Scientist: The target is acyl carrier protein from Photorhabdus luminescens: MNQLEIVARESLVASLTISITAQAISLQENMSDAYGLTSLNKVLFITSLCNKMKIDLSRFTEDDLENMRTLGNVIDILSAHAAT

The starting binder is a nanobody: QVQLQESGGGLVAAGGSLRLSCAASGNVSSIFRTGWYRQAPGKERELVASILFVGIRGYADSVKGRFTISRDNAKNTVYLAMASLKPEDTAVYYCAAITDFENRPPRFWRQNPDYWGQGTQVTVSS

Computed backbone of the complex, before any changes:
Amino acid sequence: MNQLEIVARESLVASLTISITAQAISLQENMSDAYGLTSLNKVLFITSLCNKMKIDLSRFTEDDLENMRTLGNVIDILSAHAAT
Amino acid sequence: QVQLQESGGGLVAAGGSLRLSCAASGNVSSIFRTGWYRQAPGKERELVASILFVGIRGYADSVKGRFTISRDNAKNTVYLAMASLKPEDTAVYYCAAITDFENRPPRFWRQNPDYWGQGTQVTVSS
Repeated sequence: MNQLEIVARESLVASLTISITAQAISLQENMSDAYGLTSLNKVLFITSLCNKMKIDLSRFTEDDLENMRTLGNVIDILSAHAAT
Repeated sequence: QVQLQESGGGLVAAGGSLRLSCAASGNVSSIFRTGWYRQAPGKERELVASILFVGIRGYADSVKGRFTISRDNAKNTVYLAMASLKPEDTAVYYCAAITDFENRPPRFWRQNPDYWGQGTQVTVSS
């Protein structure tokens, strides 16, 4: 498991109101449907994750946020931005 | 309650520049997203640019590279810098804000702002 996935799992868990372990998070589940991630907490989760991973938040758009439906989507989108 | 007031519109020649301002007052700490919308005569209102409270921005494809949204938190003001203006940019420009962020997916942020300004006219002559 790479560092981005490790930090992403931990950051998501910290942004949820339910009790769940980082290892129990599915990369394929819709985060709102499966874990109750609110729109506010999603924005805060992404901001925290980008800060920890030193990814420039200003490179994201609202379309990127809309496409971040699963944790797998988040990792893929952030990986694409980090490569550039 | 949030009040929004636009300013900075006017007549400008094609290729020119303008900067619109949206001053917010009232419960400004509740603003989750501010957007600029425009409506040309006979057309539907369309989102042009947006900024979230954390600074993430969005732009319509038609304005990417020409328009820049920014925010001055000390003045509670959001700006739209418009460059390389074209006659098709002619419209009434509206500032709008969303404050109810707890139950809104990002898709609905674009469609249903909670508060609107009264609009400012931008006219681009050829």

Where do they meet?

Colleague: On a mostly helical surface of the target, where Leu40, Val43, Leu44, Leu57 and Leu65 are hydrophobic and Glu62, Asp63 and Glu66 are acidic. Every structure and outcome here comes from computation, with no affinity measured. Nanobody numbering is sequential along the chain.

Scientist: The first candidate changes phenylalanine 32 to tyrosine, arginine 33 to threonine, phenylalanine 53 to tyrosine and glycine 58 to serine. What do the originals touch?

Colleague: Phe32, in CDR1, rests on target Val43, and Phe53, in CDR2, covers target Leu40, Val43 and Leu44. Arg33 forms a salt bridge with target Glu62, which Gly58 grazes. Predicted affinity decreases sharply, and no reliable pose emerges. Losing the bridge and bringing hydroxyls to a greasy patch could both hurt.

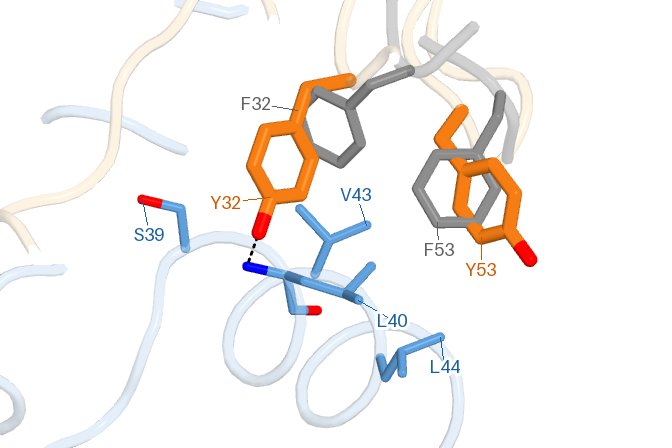
Phenylalanines 53 and 32 to tyrosine near target Leu40, Val43 and Leu44, with old side chains gray, new ones orange and target residues blue. Throughout, dashed lines are the polar contacts of just the one model drawn; only those that persist from model to model count as bonds in the text.

Scientist: What about arginine 33 to tyrosine, serine 50 to alanine, glycine 58 to serine and phenylalanine 101 to tyrosine?

Colleague: Ser50 hydrogen-bonds to target Glu62, alongside Arg33, while Phe101, in CDR3, lies against target Leu40. This is computed to be highly unfavorable. The placement is uncertain, but the carboxylate presumably misses its two partners.

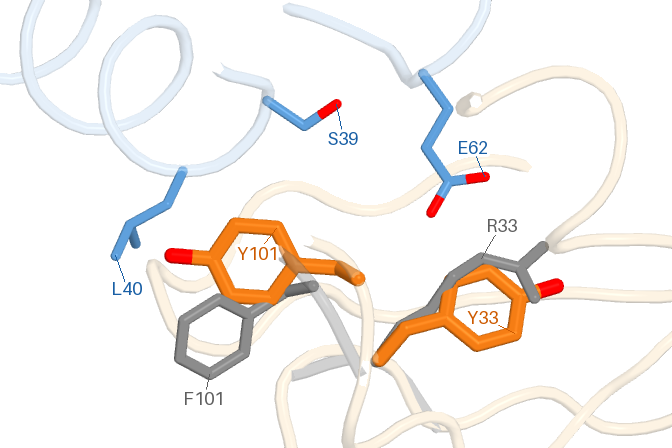
Phenylalanine 101 and arginine 33 to tyrosine, overlaid on the earlier pose near target Leu40 and Glu62.

Scientist: And serine 50 to tryptophan, phenylalanine 101 to arginine, glutamate 102 to tryptophan and arginine 110 to asparagine?

Colleague: Besides the Ser50 and Phe101 contacts, this involves Arg110's salt bridges to target Asp63 and Glu66. Glu102 has no steady partner. The candidate is far inferior by the score, with no dependable pose. Asparagine cannot supply the charge, and tryptophan may overfill Ser50's space.

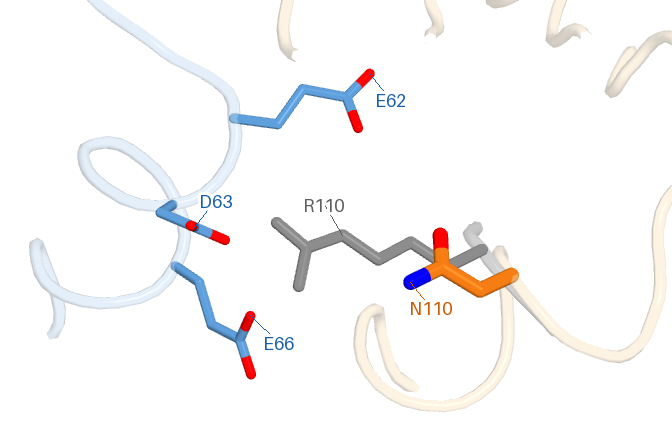
Arginine 110 to asparagine, overlaid on the earlier pose near target Glu62, Asp63 and Glu66.

Scientist: Suppose we change serine 50 to lysine and isoleucine 56 to tryptophan.

Colleague: Ser50 bonds to target Glu62, and Ile56 nestles among target Leu57, Thr61, Glu62 and Leu65. The pair is predicted to destabilize the complex severely. No clear arrangement results. Lysine complements the acid in charge, but either new side chain may be too large.

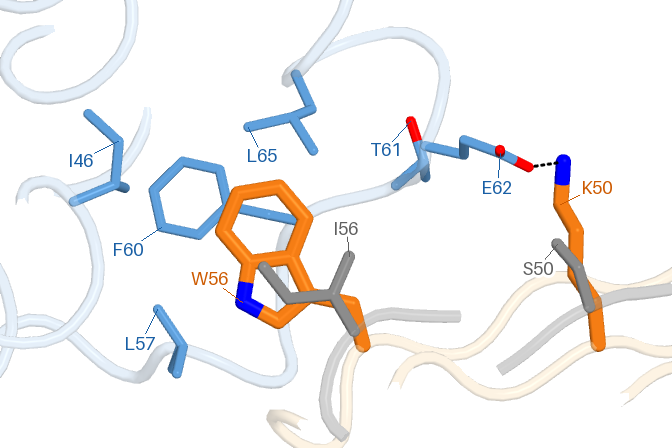
Isoleucine 56 to tryptophan and serine 50 to lysine near target Leu57, Glu62 and Leu65.

Scientist: How about leucine 52 to alanine with phenylalanine 53 to leucine?

Colleague: Leu52 leans on target Glu62, and Phe53 spans the patch around target Val43. Predicted affinity decreases greatly, and the pose is unresolved. Both replacements shrink hydrophobic side chains, probably leaving gaps.

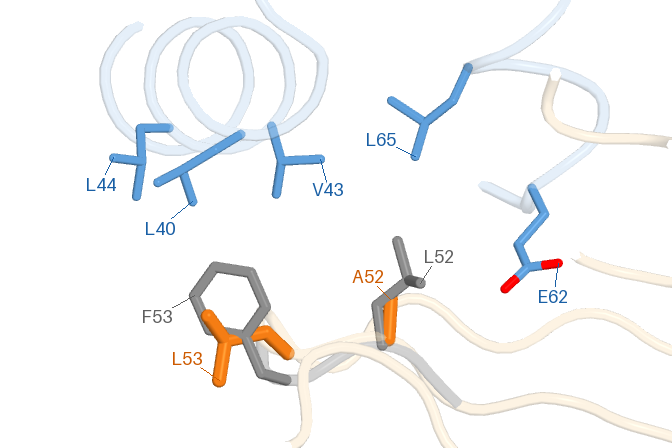
Phenylalanine 53 to leucine and leucine 52 to alanine, overlaid on the earlier pose near target Leu40, Val43 and Glu62.

Scientist: Next come glycine 58 to alanine, phenylalanine 101 to glutamate, arginine 107 to proline and tryptophan 109 to leucine.

Colleague: Gly58 and Arg107 skim target Glu62 and Glu66 respectively, while Phe101 meets target Leu40 and Trp109 meets target Ser39. The score is essentially unchanged, so the starting design remains the current lead. Glu101 loses steady contact, but Ala58 presses on Glu62, and Leu109 touches Glu62 and Glu66, with a backbone hydrogen bond to the latter. Binder Phe32 and Pro106 also reach Ser39. Gains may offset losses.

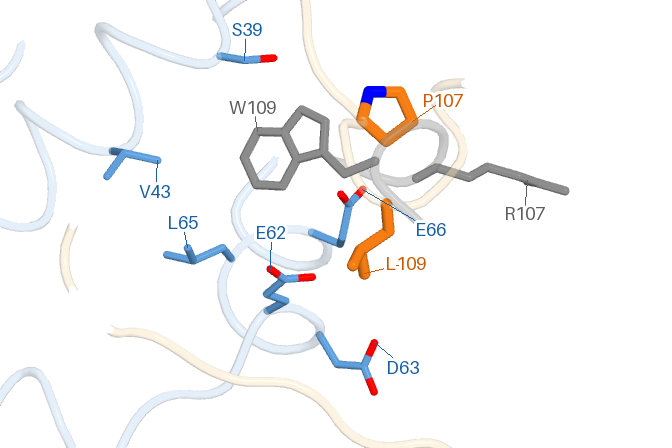
Tryptophan 109 to leucine and arginine 107 to proline near target Ser39, Glu62 and Glu66.

Scientist: Consider arginine 33 to alanine, valine 54 to leucine, arginine 57 to tyrosine and glycine 58 to leucine.

Colleague: Val54 contacts target Val43. The others border target Glu62, with Arg57 making a backbone-to-backbone hydrogen bond. The set is computed to be strongly unfavorable and cannot be placed reliably. Tyrosine could keep a backbone bond, so the missing Arg33 charge or added bulk seems likelier to blame.

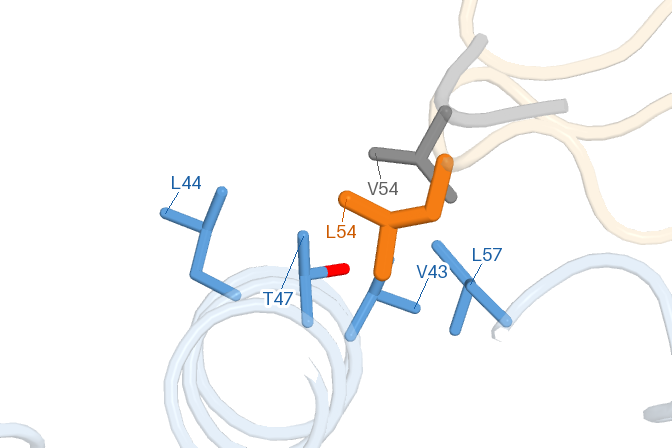
Valine 54 to leucine, overlaid on the earlier pose near target Val43, Thr47 and Leu57.

Scientist: What of arginine 33 to histidine, glycine 58 to histidine, glutamate 102 to glycine and proline 105 to valine?

Colleague: The first two adjoin target Glu62, Glu102 makes no lasting contact, and Pro105 brushes target Ser39. The candidate is much inferior by the score, its pose uncertain. Histidine, shorter and mostly neutral, is probably a poor substitute in the salt bridge.

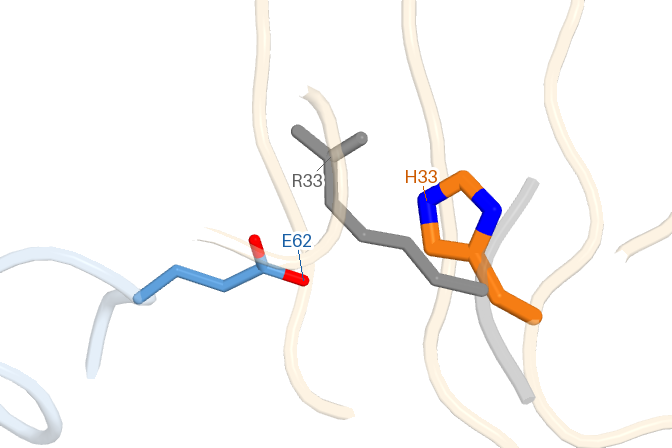
Arginine 33 to histidine near target Glu62.

Scientist: And arginine 33 to isoleucine with arginine 104 to tyrosine?

Colleague: Arg33 pairs with target Glu62, and Arg104's backbone hydrogen-bonds to target Ser39. Predicted affinity decreases, and no trustworthy pose appears. Two positive charges disappear opposite an acidic site, which may explain it.

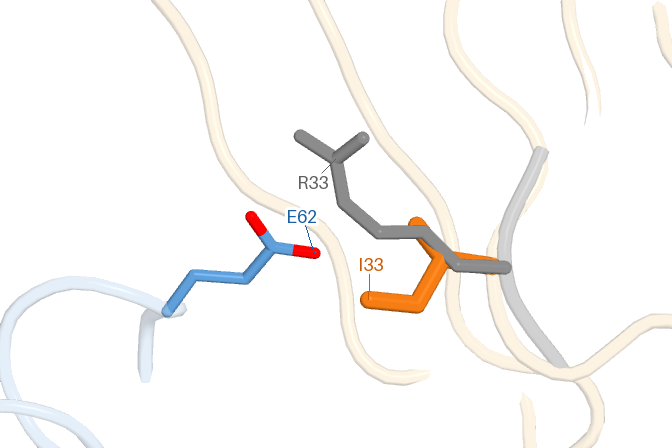
Arginine 33 to isoleucine, overlaid on the earlier pose near target Glu62.

Scientist: What happens with phenylalanine 101 to tryptophan and phenylalanine 108 to glycine?

Colleague: Phe101 sits on target Leu40, while Phe108 has no steady contact. This is predicted to stabilize the complex, and the current lead now carries both replacements. Trp101 still meets Leu40, and Gly108 stays clear. The larger ring may cover the leucine better, or glycine may relax the loop.

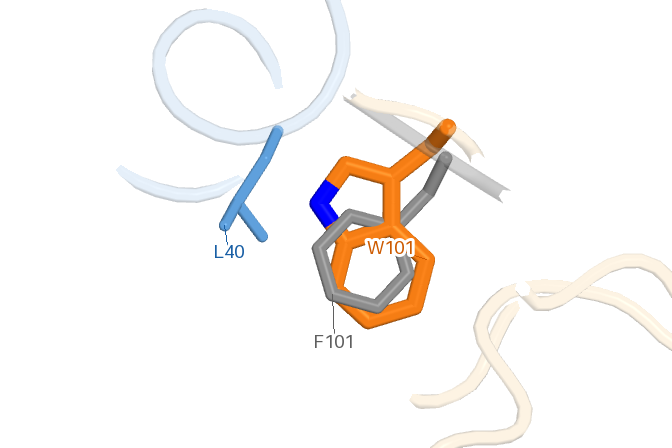
Phenylalanine 101 to tryptophan near target Leu40.

Scientist: From there, take arginine 33 to lysine, phenylalanine 53 to isoleucine, arginine 57 to histidine and glycine 58 to phenylalanine.

Colleague: Phe53 covers the target's hydrophobic patch, and the rest surround target Glu62. Predicted affinity decreases steeply, with no settled pose. Keeping the charge at 33 does not rescue this combination, which may lose packing at 53 and crowd position 58.

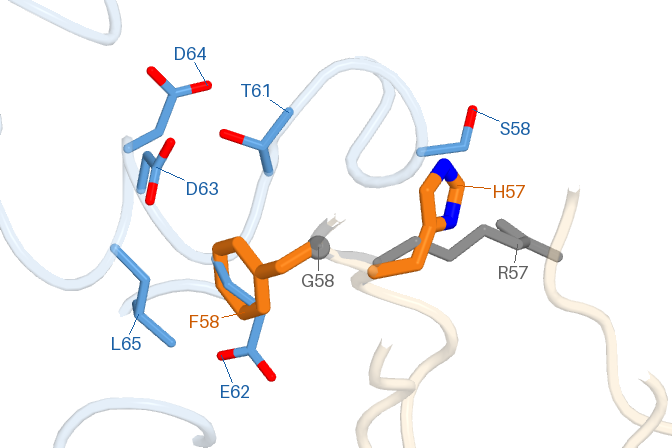
Glycine 58 to phenylalanine and arginine 57 to histidine, overlaid on the earlier pose near target Thr61, Glu62 and Asp63.

Scientist: How do phenylalanine 32 to valine and asparagine 103 to isoleucine fare?

Colleague: Phe32 rests on target Val43, and Asn103 has no regular partner. The candidate is level with the current lead by the score and is not kept. Val32 only grazes target Leu40, and Ile103 target Thr38, suggesting that the ring at 32 is dispensable.

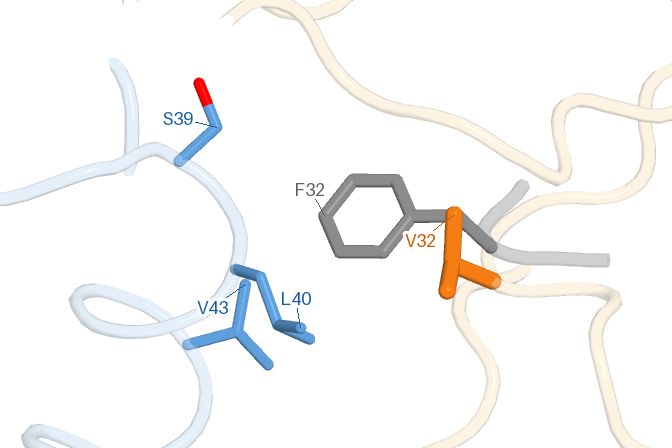
Phenylalanine 32 to valine near target Ser39, Leu40 and Val43.

Scientist: And asparagine 103 to isoleucine with asparagine 112 to aspartate?

Colleague: Neither asparagine steadily touches the target. The pair is computed to be unfavorable. Ile103 brushes target Ser39 and Asp112 stays clear, so the contacts offer no explanation.

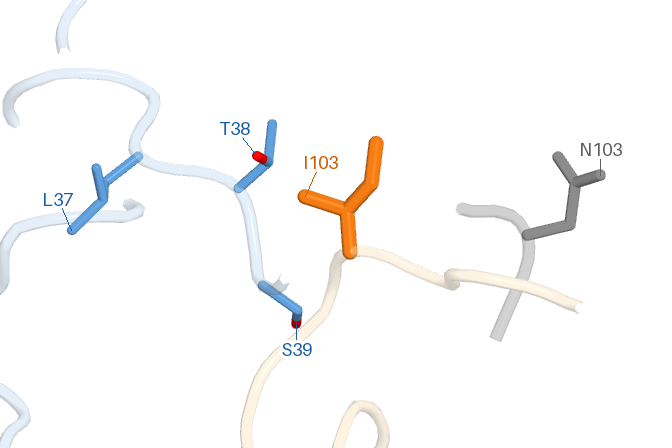
Asparagine 103 to isoleucine near target Thr38 and Ser39, with the old binder overlaid on the new pose.

Scientist: Now take phenylalanine 32 to valine, asparagine 103 to isoleucine, arginine 107 to serine and glutamine 111 to glutamate.

Colleague: Only Phe32 has a steady contact, with target Val43. Predicted affinity increases greatly, and all four replacements enter the current lead. None holds a contact itself, but binder Trp101 now reaches target Ser39 and Val43 as well as Leu40. The first two were neutral as a pair, so Ser107, Glu111 or both appear to matter, perhaps by reshaping CDR3.

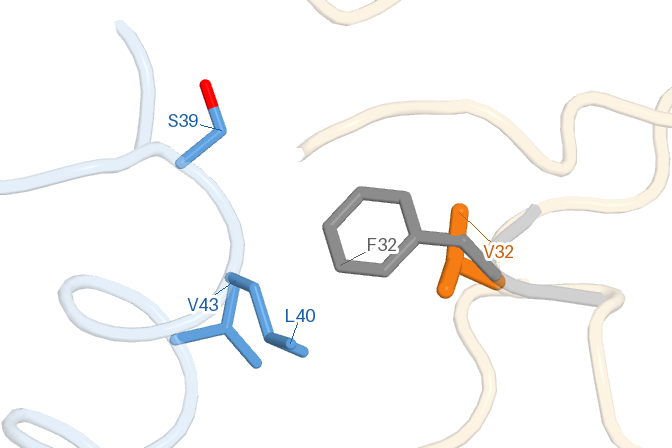
Phenylalanine 32 to valine beside target Ser39, Leu40 and Val43.

Scientist: What about serine 50 to glutamate, leucine 52 to asparagine, isoleucine 56 to tyrosine and proline 106 to histidine?

Colleague: The first three all touch target Glu62, and Pro106 now lies against target Ser32. These are predicted to destabilize the complex greatly, leaving its geometry undetermined. Glu50 would put acid against acid, and hydrophobic packing probably suffers too.

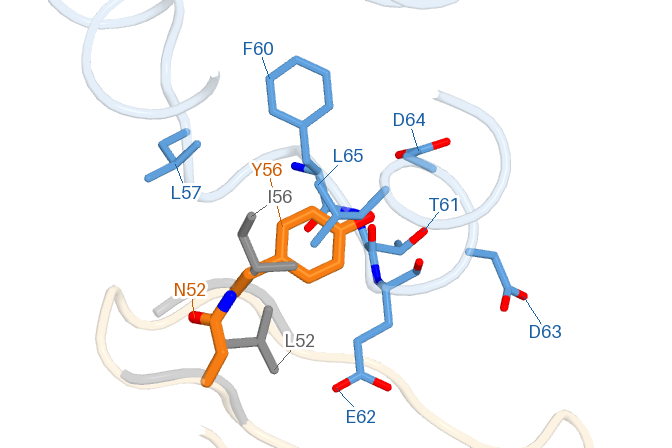
Isoleucine 56 to tyrosine and leucine 52 to asparagine, overlaid on the earlier pose near target Leu57, Glu62 and Leu65.

Scientist: And arginine 33 to isoleucine, glycine 58 to serine, tryptophan 101 to phenylalanine and glutamate 102 to aspartate?

Colleague: Arg33 and Gly58 flank target Glu62, Trp101 spans target Ser39, Leu40 and Val43, and Glu102 now touches Leu40. The candidate is far inferior by the score, without a credible pose. It gives up the salt bridge and shrinks two packing residues, any of which could contribute.

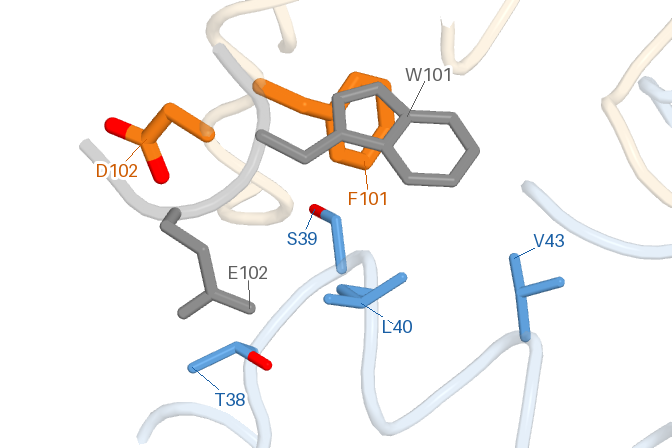
Tryptophan 101 to phenylalanine and glutamate 102 to aspartate, overlaid on the earlier pose near target Ser39, Leu40 and Val43.

Scientist: Consider serine 50 to valine, leucine 52 to isoleucine, valine 54 to aspartate and glycine 58 to threonine.

Colleague: Val54 lies against target Val43 and Leu57, and the others border target Glu62. This is computed to be very unfavorable, and the placement is unclear. Valine cannot replace serine's hydrogen bond, and burying aspartate among hydrocarbons is probably costly.

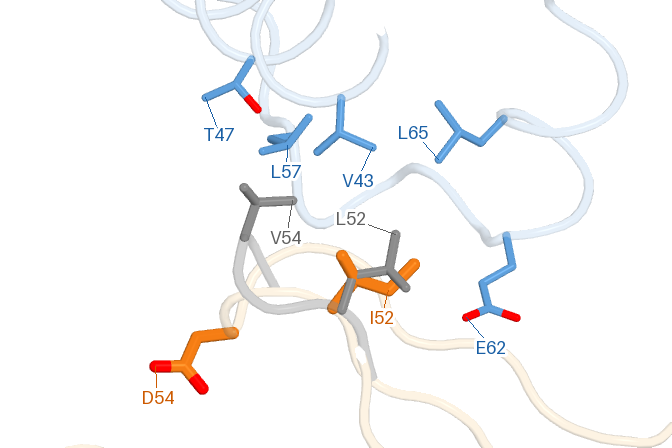
Leucine 52 to isoleucine and valine 54 to aspartate, overlaid on the earlier pose near target Val43, Leu57 and Glu62.

Scientist: What follows from arginine 33 to asparagine, arginine 57 to lysine, glutamate 102 to arginine and arginine 110 to lysine?

Colleague: All three arginines engage target Glu62, Arg110 also pairs with target Asp63, and Glu102 touches target Leu40. Predicted affinity decreases, and the nanobody docks differently. Asn33 hydrogen-bonds to target Thr47 and Arg102 forms a salt bridge with target Asp56, while the lysines only skim the surface. The new bonds apparently fail to repay the loss of the Glu62 network.

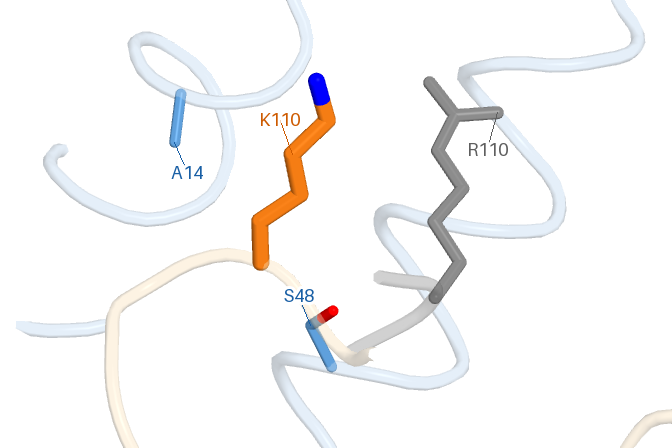
Arginine 110 to lysine near target Ala14 and Ser48, with the old binder overlaid on the new pose.

Scientist: And arginine 33 to tyrosine with leucine 52 to histidine?

Colleague: Both originals press on target Glu62, Arg33 adding its salt bridge. The pair is predicted to destabilize the complex severely, and no convincing pose remains. The rings likely reproduce neither the charge nor the fit.

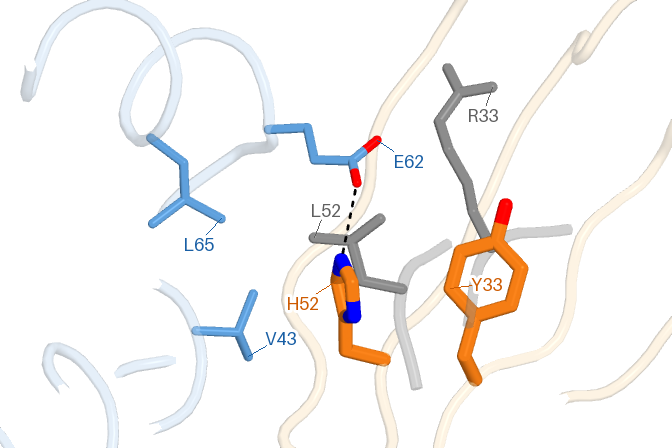
Leucine 52 to histidine and arginine 33 to tyrosine near target Val43, Glu62 and Leu65.

Scientist: Which design is best overall?

Colleague: The one with Val32, Trp101, Ile103, Ser107, Gly108 and Glu111. It is far superior to the start by the score, with a confidently predicted interface: QVQLQESGGGLVAAGGSLRLSCAASGNVSSIVRTGWYRQAPGKERELVASILFVGIRGYADSVKGRFTISRDNAKNTVYLAMASLKPEDTAVYYCAAITDWEIRPPSGWRENPDYWGQGTQVTVSS

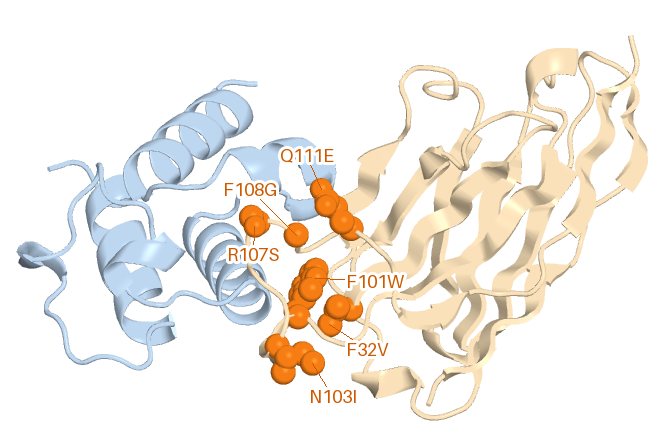
The final complex, with the target pale blue, the binder pale orange and changed side chains as orange spheres.

Scientist: So what does this target want?

Colleague: The predictions favor surrounding target Glu62 with the binder's positive Arg33 and Arg110, the small hydroxyl of Ser50, the hydrocarbon of Leu52 and the backbone of Arg57. Arg110 also pairs with target Asp63, and Trp109 hydrogen-bonds to target Glu66. The hydrophobic surface suits aromatic Phe53 and Trp101 over target Leu40 and Val43, and compact Val54 and Ile56 against target Leu57.

They favor leaving Arg33 and Ser50 alone, since every candidate altering either is inferior by the score, although neither is ever changed singly. Bulk at 56 or 58, a smaller residue at 53 and acids at 50 or 54 also look best avoided. The room for improvement seems to lie mainly in CDR3, including positions that never steadily touch the target.